Student: The target is a polyhydroxyalkanoic acid system protein from Bradymonadales.

Target sequence: MSDISIKRPHGMNTEEAKAKVHGIVADIEGEFPSLVNNISWNDDKSHAKVKGKGFTGQFQVTDSDVMIDIDLSLFARPFKGKVEERIVSRMSEYFG

Starting antibody Fv, with heavy (HC) and light (LC) chains each numbered sequentially: VH: QITLKESGPTLVKPTQTLTLTCTVSGFSLTDTAIHWIRQPPGKALEWLGVIYNPRFIFYNAAFMSRLTITKDNSKNQVVLTMNNMDPVDTATYYCARLTLEYFILDYWGQGTLVTVSS VL: DIQMTQSPSSLSASVGDRVTITCKASQDIEDNLAWYQQKPGKAPKLLIYRATKRFTGVPDRFSGSGYGTDFTFTISSLQPEDIATYFCQQFGKAPPTFGQGTKLEIK

Predicted complex (target, then binder):
Amino acid sequence: MSDISIKRPHGMNTEEAKAKVHGIVADIEGEFPSLVNNISWNDDKSHAKVKGKGFTGQFQVTDSDVMIDIDLSLFARPFKGKVEERIVSRMSEYFG
Amino acid sequence: QITLKESGPTLVKPTQTLTLTCTVSGFSLTDTAIHWIRQPPGKALEWLGVIYNPRFIFYNAAFMSRLTITKDNSKNQVVLTMNNMDPVDTATYYCARLTLEYFILDYWGQGTLVTVSS
Amino acid sequence: DIQMTQSPSSLSASVGDRVTITCKASQDIEDNLAWYQQKPGKAPKLLIYRATKRFTGVPDRFSGSGYGTDFTFTISSLQPEDIATYFCQQFGKAPPTFGQGTKLEIK
């Protein structure tokens, strides 16, 4: 089970939701450039895998939902609340 | 401006308990993990443990039976307690911080030498 | 535990020389390696994190390279104020472990 798991309906067409998730991932990378190592997107850009210092993450868009799963390394786990707060904040900015 | 400073006794007798205090300034302990590290004379540094909050404390397995780390955010202090000291525990003891921004021990105290002898 | 083998243990060089220090990890640690400078009686200072990145305020003459198990720290042109002990530290797997250090002196 992931340390952070967020699932939220997006209420829009899938391509619009993908664009918003792309924005969220880019914002997180820009805010924490020292931590993010690699972002890889699948072909249709519905799924991002993010690997970083102390964490791995998946950002997924389906026809109805946005799903975010983050796993934290041992020494990163105490920062779970801060990481979750930042993700929720970005979700609210992009999806309302 | 970011500082950490270790304080406590410099001489401890075998079997006694060591208590060291790490006092910080220039940052908030609330969002910070504090690590304890020691260096025996002529040897490599050894990691002892970390505290972030009362629900997140982790000790090096080699020392965990003898260690307690506590944190008082209002006093800007972290306290290391190490029971049953032995001459092999003679070392310089350091505290260091880890924050999310770099996810590494970025600032350290200058250390305090603790000698364990009769 | 991951063992960090650092070499050399001591080194003498002249001002202006290129200085190279290595660390080898006993297991793959990716880029989870830091380099520190410590002068006698002073706190260790972080120079390099994530194997290659200079920490804030660190001069350009300091650099790091490597990935996986083999890591190198370089001072491109040694300055008199660089006299210190340098050590590496891995943070890829608990417990964090350290190289034994390299004492750098000026000829």

All the complexes are models, and the binding outcomes are predicted from them rather than measured.

What happens in the first round, with HC Y102N and LC Y49L?

Tutor: Both tyrosines rest against target S34, and LC Y49 also hydrogen-bonds to it. The pair is predicted to be neutral, so the start remains our template, the best design so far. HC N102 now hydrogen-bonds to S34 while LC L49 only grazes it, so one bond may compensate for the other. The salt bridge to target K82 passes from HC D31 to HC E101.

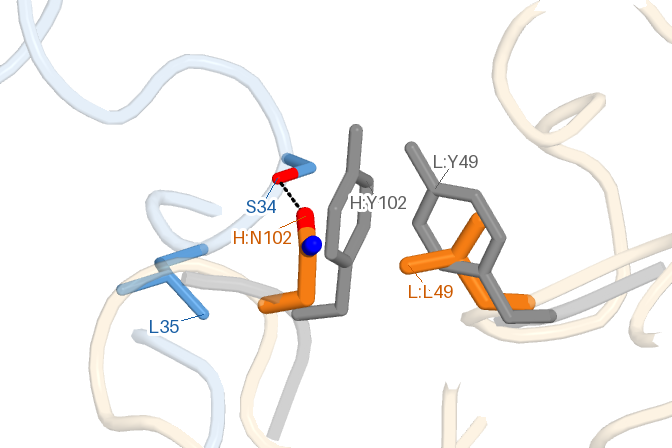
HC Y102N and LC Y49L beside target S34 and L35, with old side chains gray, new ones orange and target residues blue. Each close-up shows one of several predicted models, with close polar atoms joined by dashes; the discussion ignores those that don't recur across predictions.

Student: What about HC Y52I with HC Y102T?

Tutor: HC Y52 lies against target P78 and F79, and HC Y102 against S34. This variant ranks worse. The model cannot place it reliably, so I can only suggest that two shorter, branched side chains cover these surfaces less well.

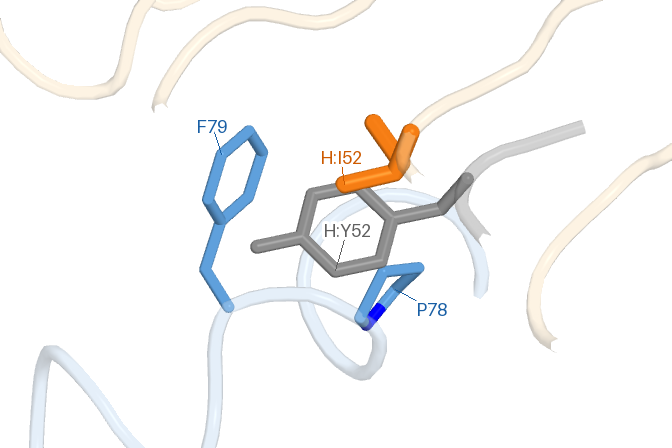
HC Y52I beside target P78 and F79.

Student: And HC F103V on its own?

Tutor: That ring, in the third heavy-chain loop, touches target K53, G54, F75 and A76. The substitution is predicted to be deleterious. No dependable pose emerges, but valine, although hydrophobic, is probably too short to fill the space.

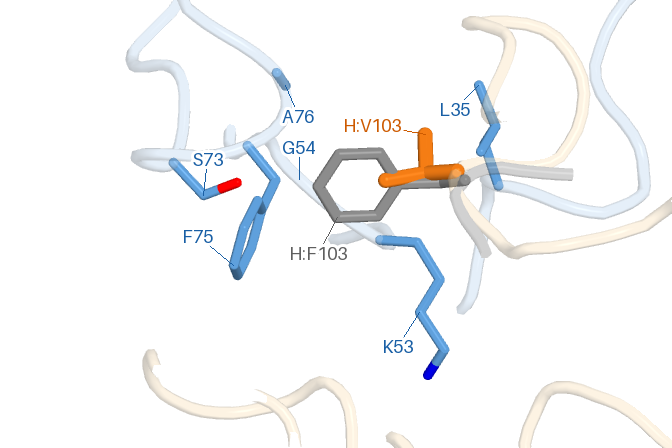
HC F103V among target K53, G54, F75 and A76.

Student: How do HC V50Q and LC Y49W fare?

Tutor: HC V50 contacts target F75, and LC Y49 hydrogen-bonds to target S34. The pair comes out behind in the prediction, with its placement uncertain. Glutamine would put a polar amide beside a nonpolar ring, while tryptophan adds bulk and lacks the hydroxyl. Either could be responsible.

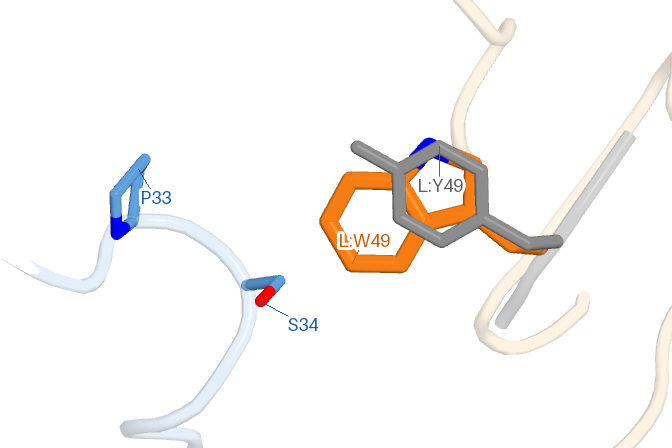
LC Y49W near target P33 and S34.

Student: What does LC F91D do?

Tutor: LC F91, in the third light-chain loop, sits against target F75. The variant ranks far better and becomes the template. LC D91 forms a salt bridge with target K53, and HC H35 now meets F75. The likely lesson is that pairing with the lysine's positive charge is worth more here than adding to the hydrophobic residues already around F75.

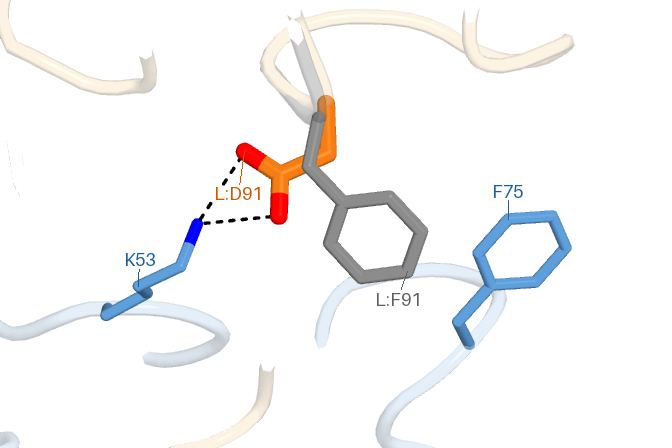
LC F91D with target K53 and F75.

Student: On that template, what about HC Y102I?

Tutor: The tyrosine leans on target S34. With isoleucine, the design is less likely to bind, by the model. HC I102 keeps that contact and adds a backbone hydrogen bond, and its loop neighbours reach target L35. However, HC D31 loses its salt bridge to target K82, HC H35 leaves F75, and LC N32 loses its hydrogen bond to K53. The local gains may come at the expense of the wider fit.

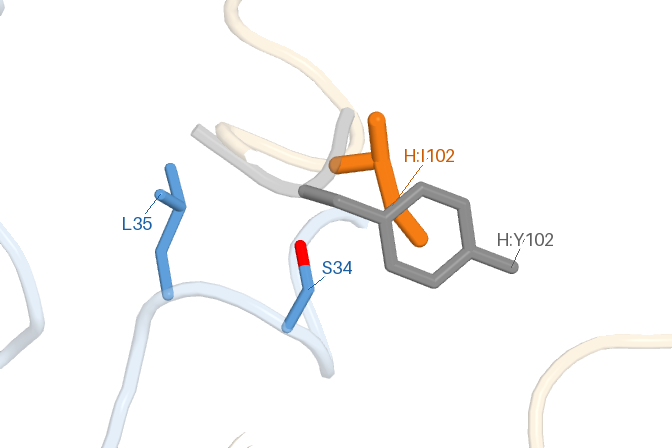
HC Y102I beside target S34 and L35.

Student: And HC I104R?

Tutor: HC I104 only brushes target K53. Arginine ranks far worse and leaves no trustworthy pose. A long, positive side chain could repel K53 or compete with it for LC D91.

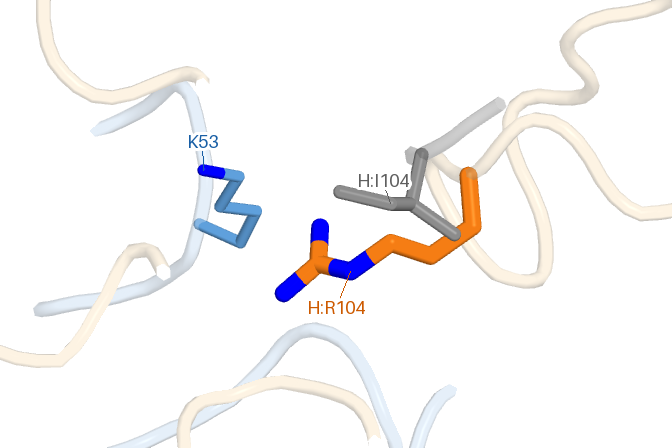
HC I104R near target K53.

Student: What happens with LC R50K and LC D91T together?

Tutor: LC R50 hydrogen-bonds to target N37 and the S34 backbone, and lies against N37 and K53. LC D91 pairs with K53. The combination is predicted to be strongly deleterious, and the model settles on no clear complex. Threonine cannot make the salt bridge, and lysine keeps arginine's charge without its spread of hydrogen-bond donors. Both losses may count.

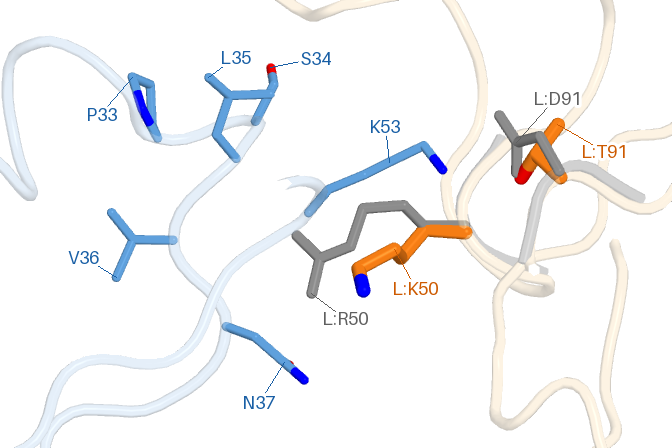
LC R50K and LC D91T laid onto the template's pose, near target S34, N37 and K53.

Student: How about HC F58V with LC R50W?

Tutor: HC F58 touches target L74, while LC R50 bonds to target S34 and N37. This round comes out behind in the prediction. HC V58 still reaches L74, and LC W50 lies across target L35, N37, G52 and K53 without the arginine's hydrogen bonds. I suspect those missing bonds, although the pair cannot establish that.

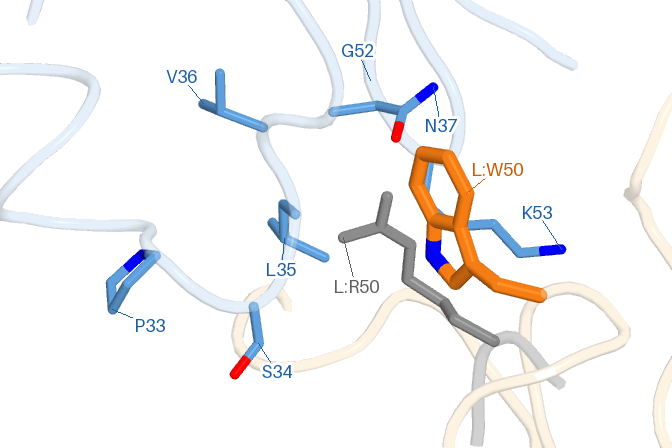
LC R50W among target S34, L35, N37, G52 and K53.

Student: And HC Y52N with LC Y49H?

Tutor: HC Y52 covers target P78 and F79, and LC Y49 hydrogen-bonds to target S34. The variant is far less likely to bind, by the model. HC N52 retains only P78, and LC H49 has no lasting contact. Target K53 gains a backbone hydrogen bond with HC F103 but loses its bond to LC N32. Thinning two separate parts of the interface may explain the drop.

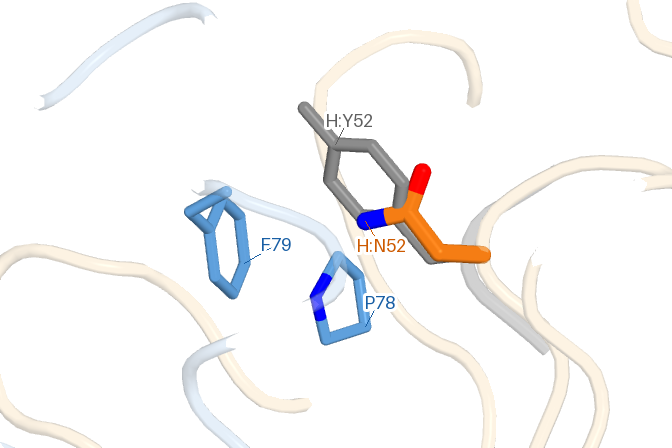
HC Y52N beside target P78 and F79.

Student: What does HC E101M change?

Tutor: The glutamate makes only glancing contact with target S34 and L35. Methionine ranks worse. It gains a backbone hydrogen bond to S34, and its loop neighbours meet L35, but LC Y49 loses its bond to S34 and HC H35 leaves target F75. As with HC Y102I, a shift in this loop may disturb contacts elsewhere.

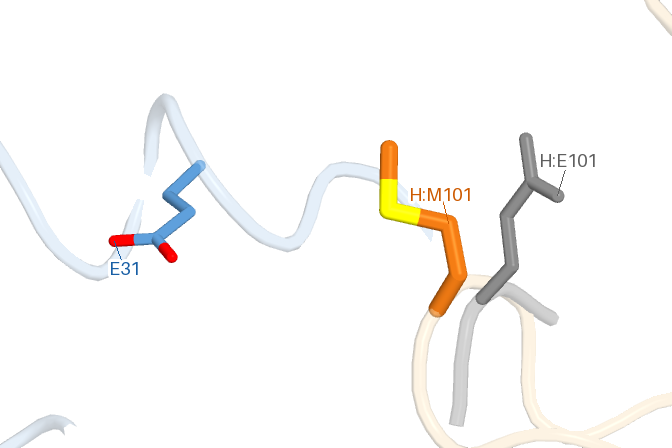
HC E101M with target E31.

Student: What about HC Y102L plus LC R50G?

Tutor: Both original residues contact target S34, and LC R50 also reaches N37 and K53. The pair is predicted to be deleterious. HC L102 merely skims the target, and LC G50 makes no stable contact. Packing rearranges too: target F75 loses HC W47 and HC V50 while gaining HC L98. Removing the arginine may let the target slide.

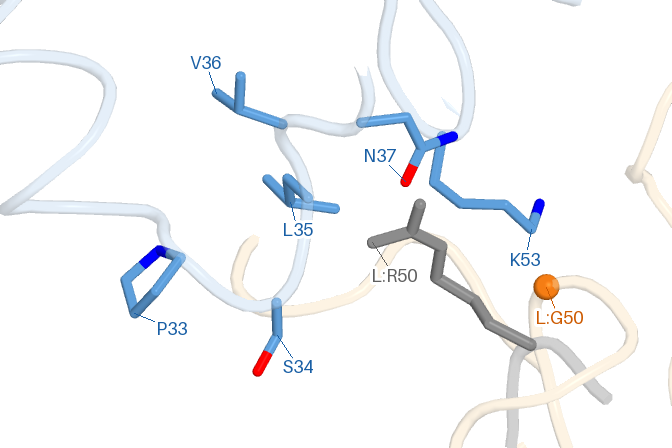
LC R50G near target S34, N37 and K53.

Student: And HC Y52F with LC R50D?

Tutor: HC Y52 meets target P78 and F79, and LC R50 holds target S34 and N37. This variant ranks worse. HC F52 keeps both contacts, LC D50 forms a salt bridge with target K53, and the binder's own LC K53 bonds to N37. Yet the hydrogen bonds from LC R50 and LC Y49 to S34 are gone, and HC V50 leaves target F75. Another acid for an already paired lysine may not repay those losses.

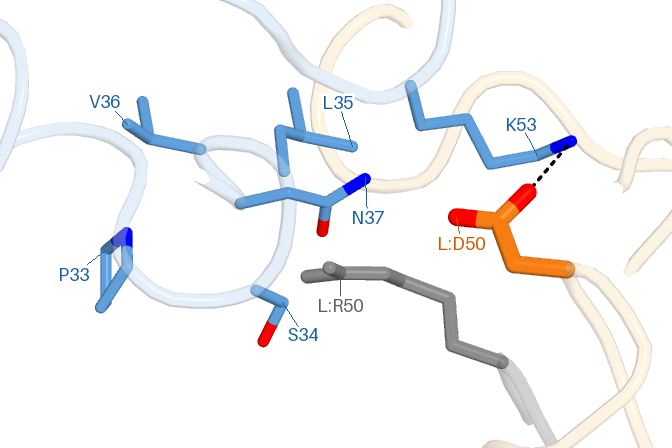
LC R50D near target S34, N37 and K53.

Student: How does HC F103L fare?

Tutor: The phenylalanine touches target K53, G54, F75 and A76. Leucine is predicted to be beneficial and joins LC D91 in the template. It keeps K53 and A76 and exchanges the others for L35 and F79, while HC L100 gains target F32. Leucine reaches farther than valine and may fit this hollow more comfortably than a flat ring.

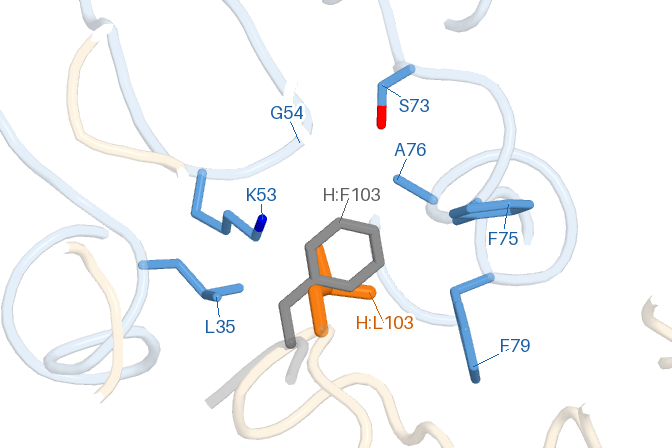
HC F103L among target L35, K53, F75, A76 and F79.

Student: What about HC D31M with HC A33L?

Tutor: In the first heavy-chain loop, HC D31 makes a salt bridge with target K82, and HC A33 scarcely reaches target F79. The pair comes out ahead in the prediction, and both enter the template. HC M31 rests on F79, and HC L33 meets target F75, P78 and F79. Fuller hydrophobic coverage seems to outweigh losing the salt bridge, HC Y52's contact with F79 and LC Y49's hydrogen bond to target S34. Neither substitution can be credited alone.

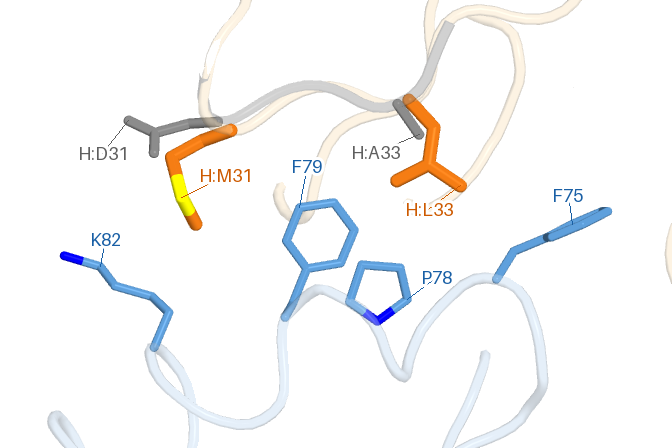
HC D31M and HC A33L with target F75, P78, F79 and K82.

Student: And HC T99A with LC P96S?

Tutor: HC T99 lightly touches target F79, and LC P96 sits against target F75. The design is less likely to bind, by the model. HC A99 remains marginal, and LC S96 has no consistent contact. HC M31, HC L98 and HC L100 also lose target F79, F75 and V83, respectively. Either original residue may help hold the loops in shape.

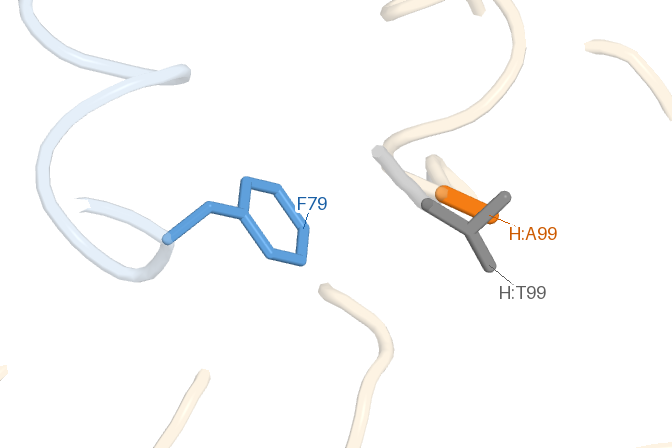
HC T99A near target F79.

Student: What happens with HC L98A and HC L100F?

Tutor: HC L98 contacts target F75, while HC L100 meets target F32, F79, K82 and V83. The pair ranks far worse. HC F100 keeps those partners and adds L35, but HC A98 loses touch with the target, and F79 trades HC M31 for HC Y52. Alanine may leave a cavity, or the larger ring may crowd its neighbours.

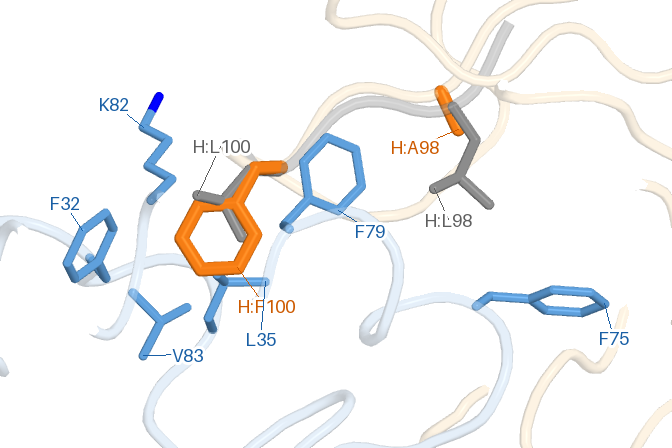
HC L98A and HC L100F among target F32, L35, F75, F79, K82 and V83.

Student: And HC F58V by itself?

Tutor: The ring lies against target L74. The substitution is predicted to be neutral, so the template stays. Valine hardly reaches L74, which suggests that this contact matters little. It also points toward LC R50W as the cost in the earlier pairing, though the template has since changed.

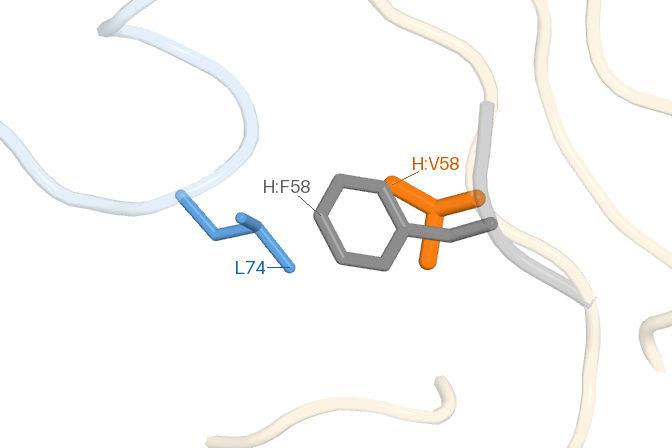
HC F58V beside target L74.

Student: Which design ranks best overall?

Tutor: The one carrying LC F91D, HC F103L, HC D31M and HC A33L. It ranks far better than the start, and its interface is modelled with confidence.

Its sequence is: VH: QITLKESGPTLVKPTQTLTLTCTVSGFSLTMTLIHWIRQPPGKALEWLGVIYNPRFIFYNAAFMSRLTITKDNSKNQVVLTMNNMDPVDTATYYCARLTLEYLILDYWGQGTLVTVSS VL: DIQMTQSPSSLSASVGDRVTITCKASQDIEDNLAWYQQKPGKAPKLLIYRATKRFTGVPDRFSGSGYGTDFTFTISSLQPEDIATYFCQQDGKAPPTFGQGTKLEIK

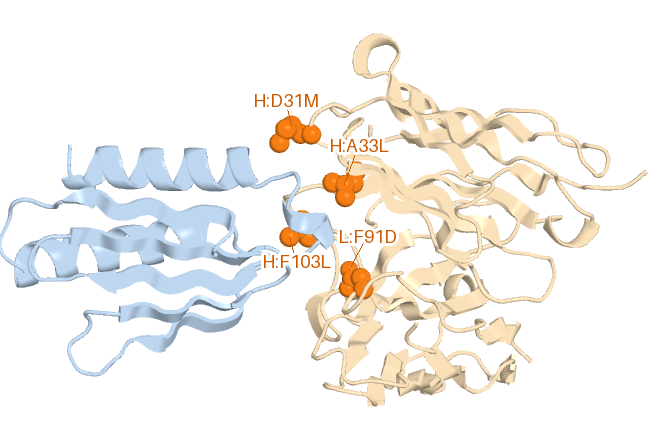
The whole final complex, with the target pale blue, the binder pale orange and side chains that differ from the start as orange spheres.

Student: So what does this target want from a binder?

Tutor: The predictions favor a fitted hydrophobic surface over target F75, P78 and F79. HC M31 and HC L33 supply it together, supported by HC H35, HC W47, HC V50, HC L98, LC P96 and the aromatic HC Y52 and HC F56. HC L100 extends it toward target F32 and V83, and at HC 103 leucine is preferred to phenylalanine or valine.

They also favor specific polar partners nearby: aspartate at LC 91 for target K53, assisted by LC N32, and arginine at LC 50 for target N37 and the S34 backbone. Every variant replacing that arginine ranks worse, although each carries a second substitution.

The predictions argue against arginine at HC 104, close to target K53, and against methionine at HC 101 or isoleucine at HC 102. Paired substitutions also caution against small or polar residues at HC 50, HC 52, HC 98 and LC 96, whereas HC 58 tolerates the smaller valine.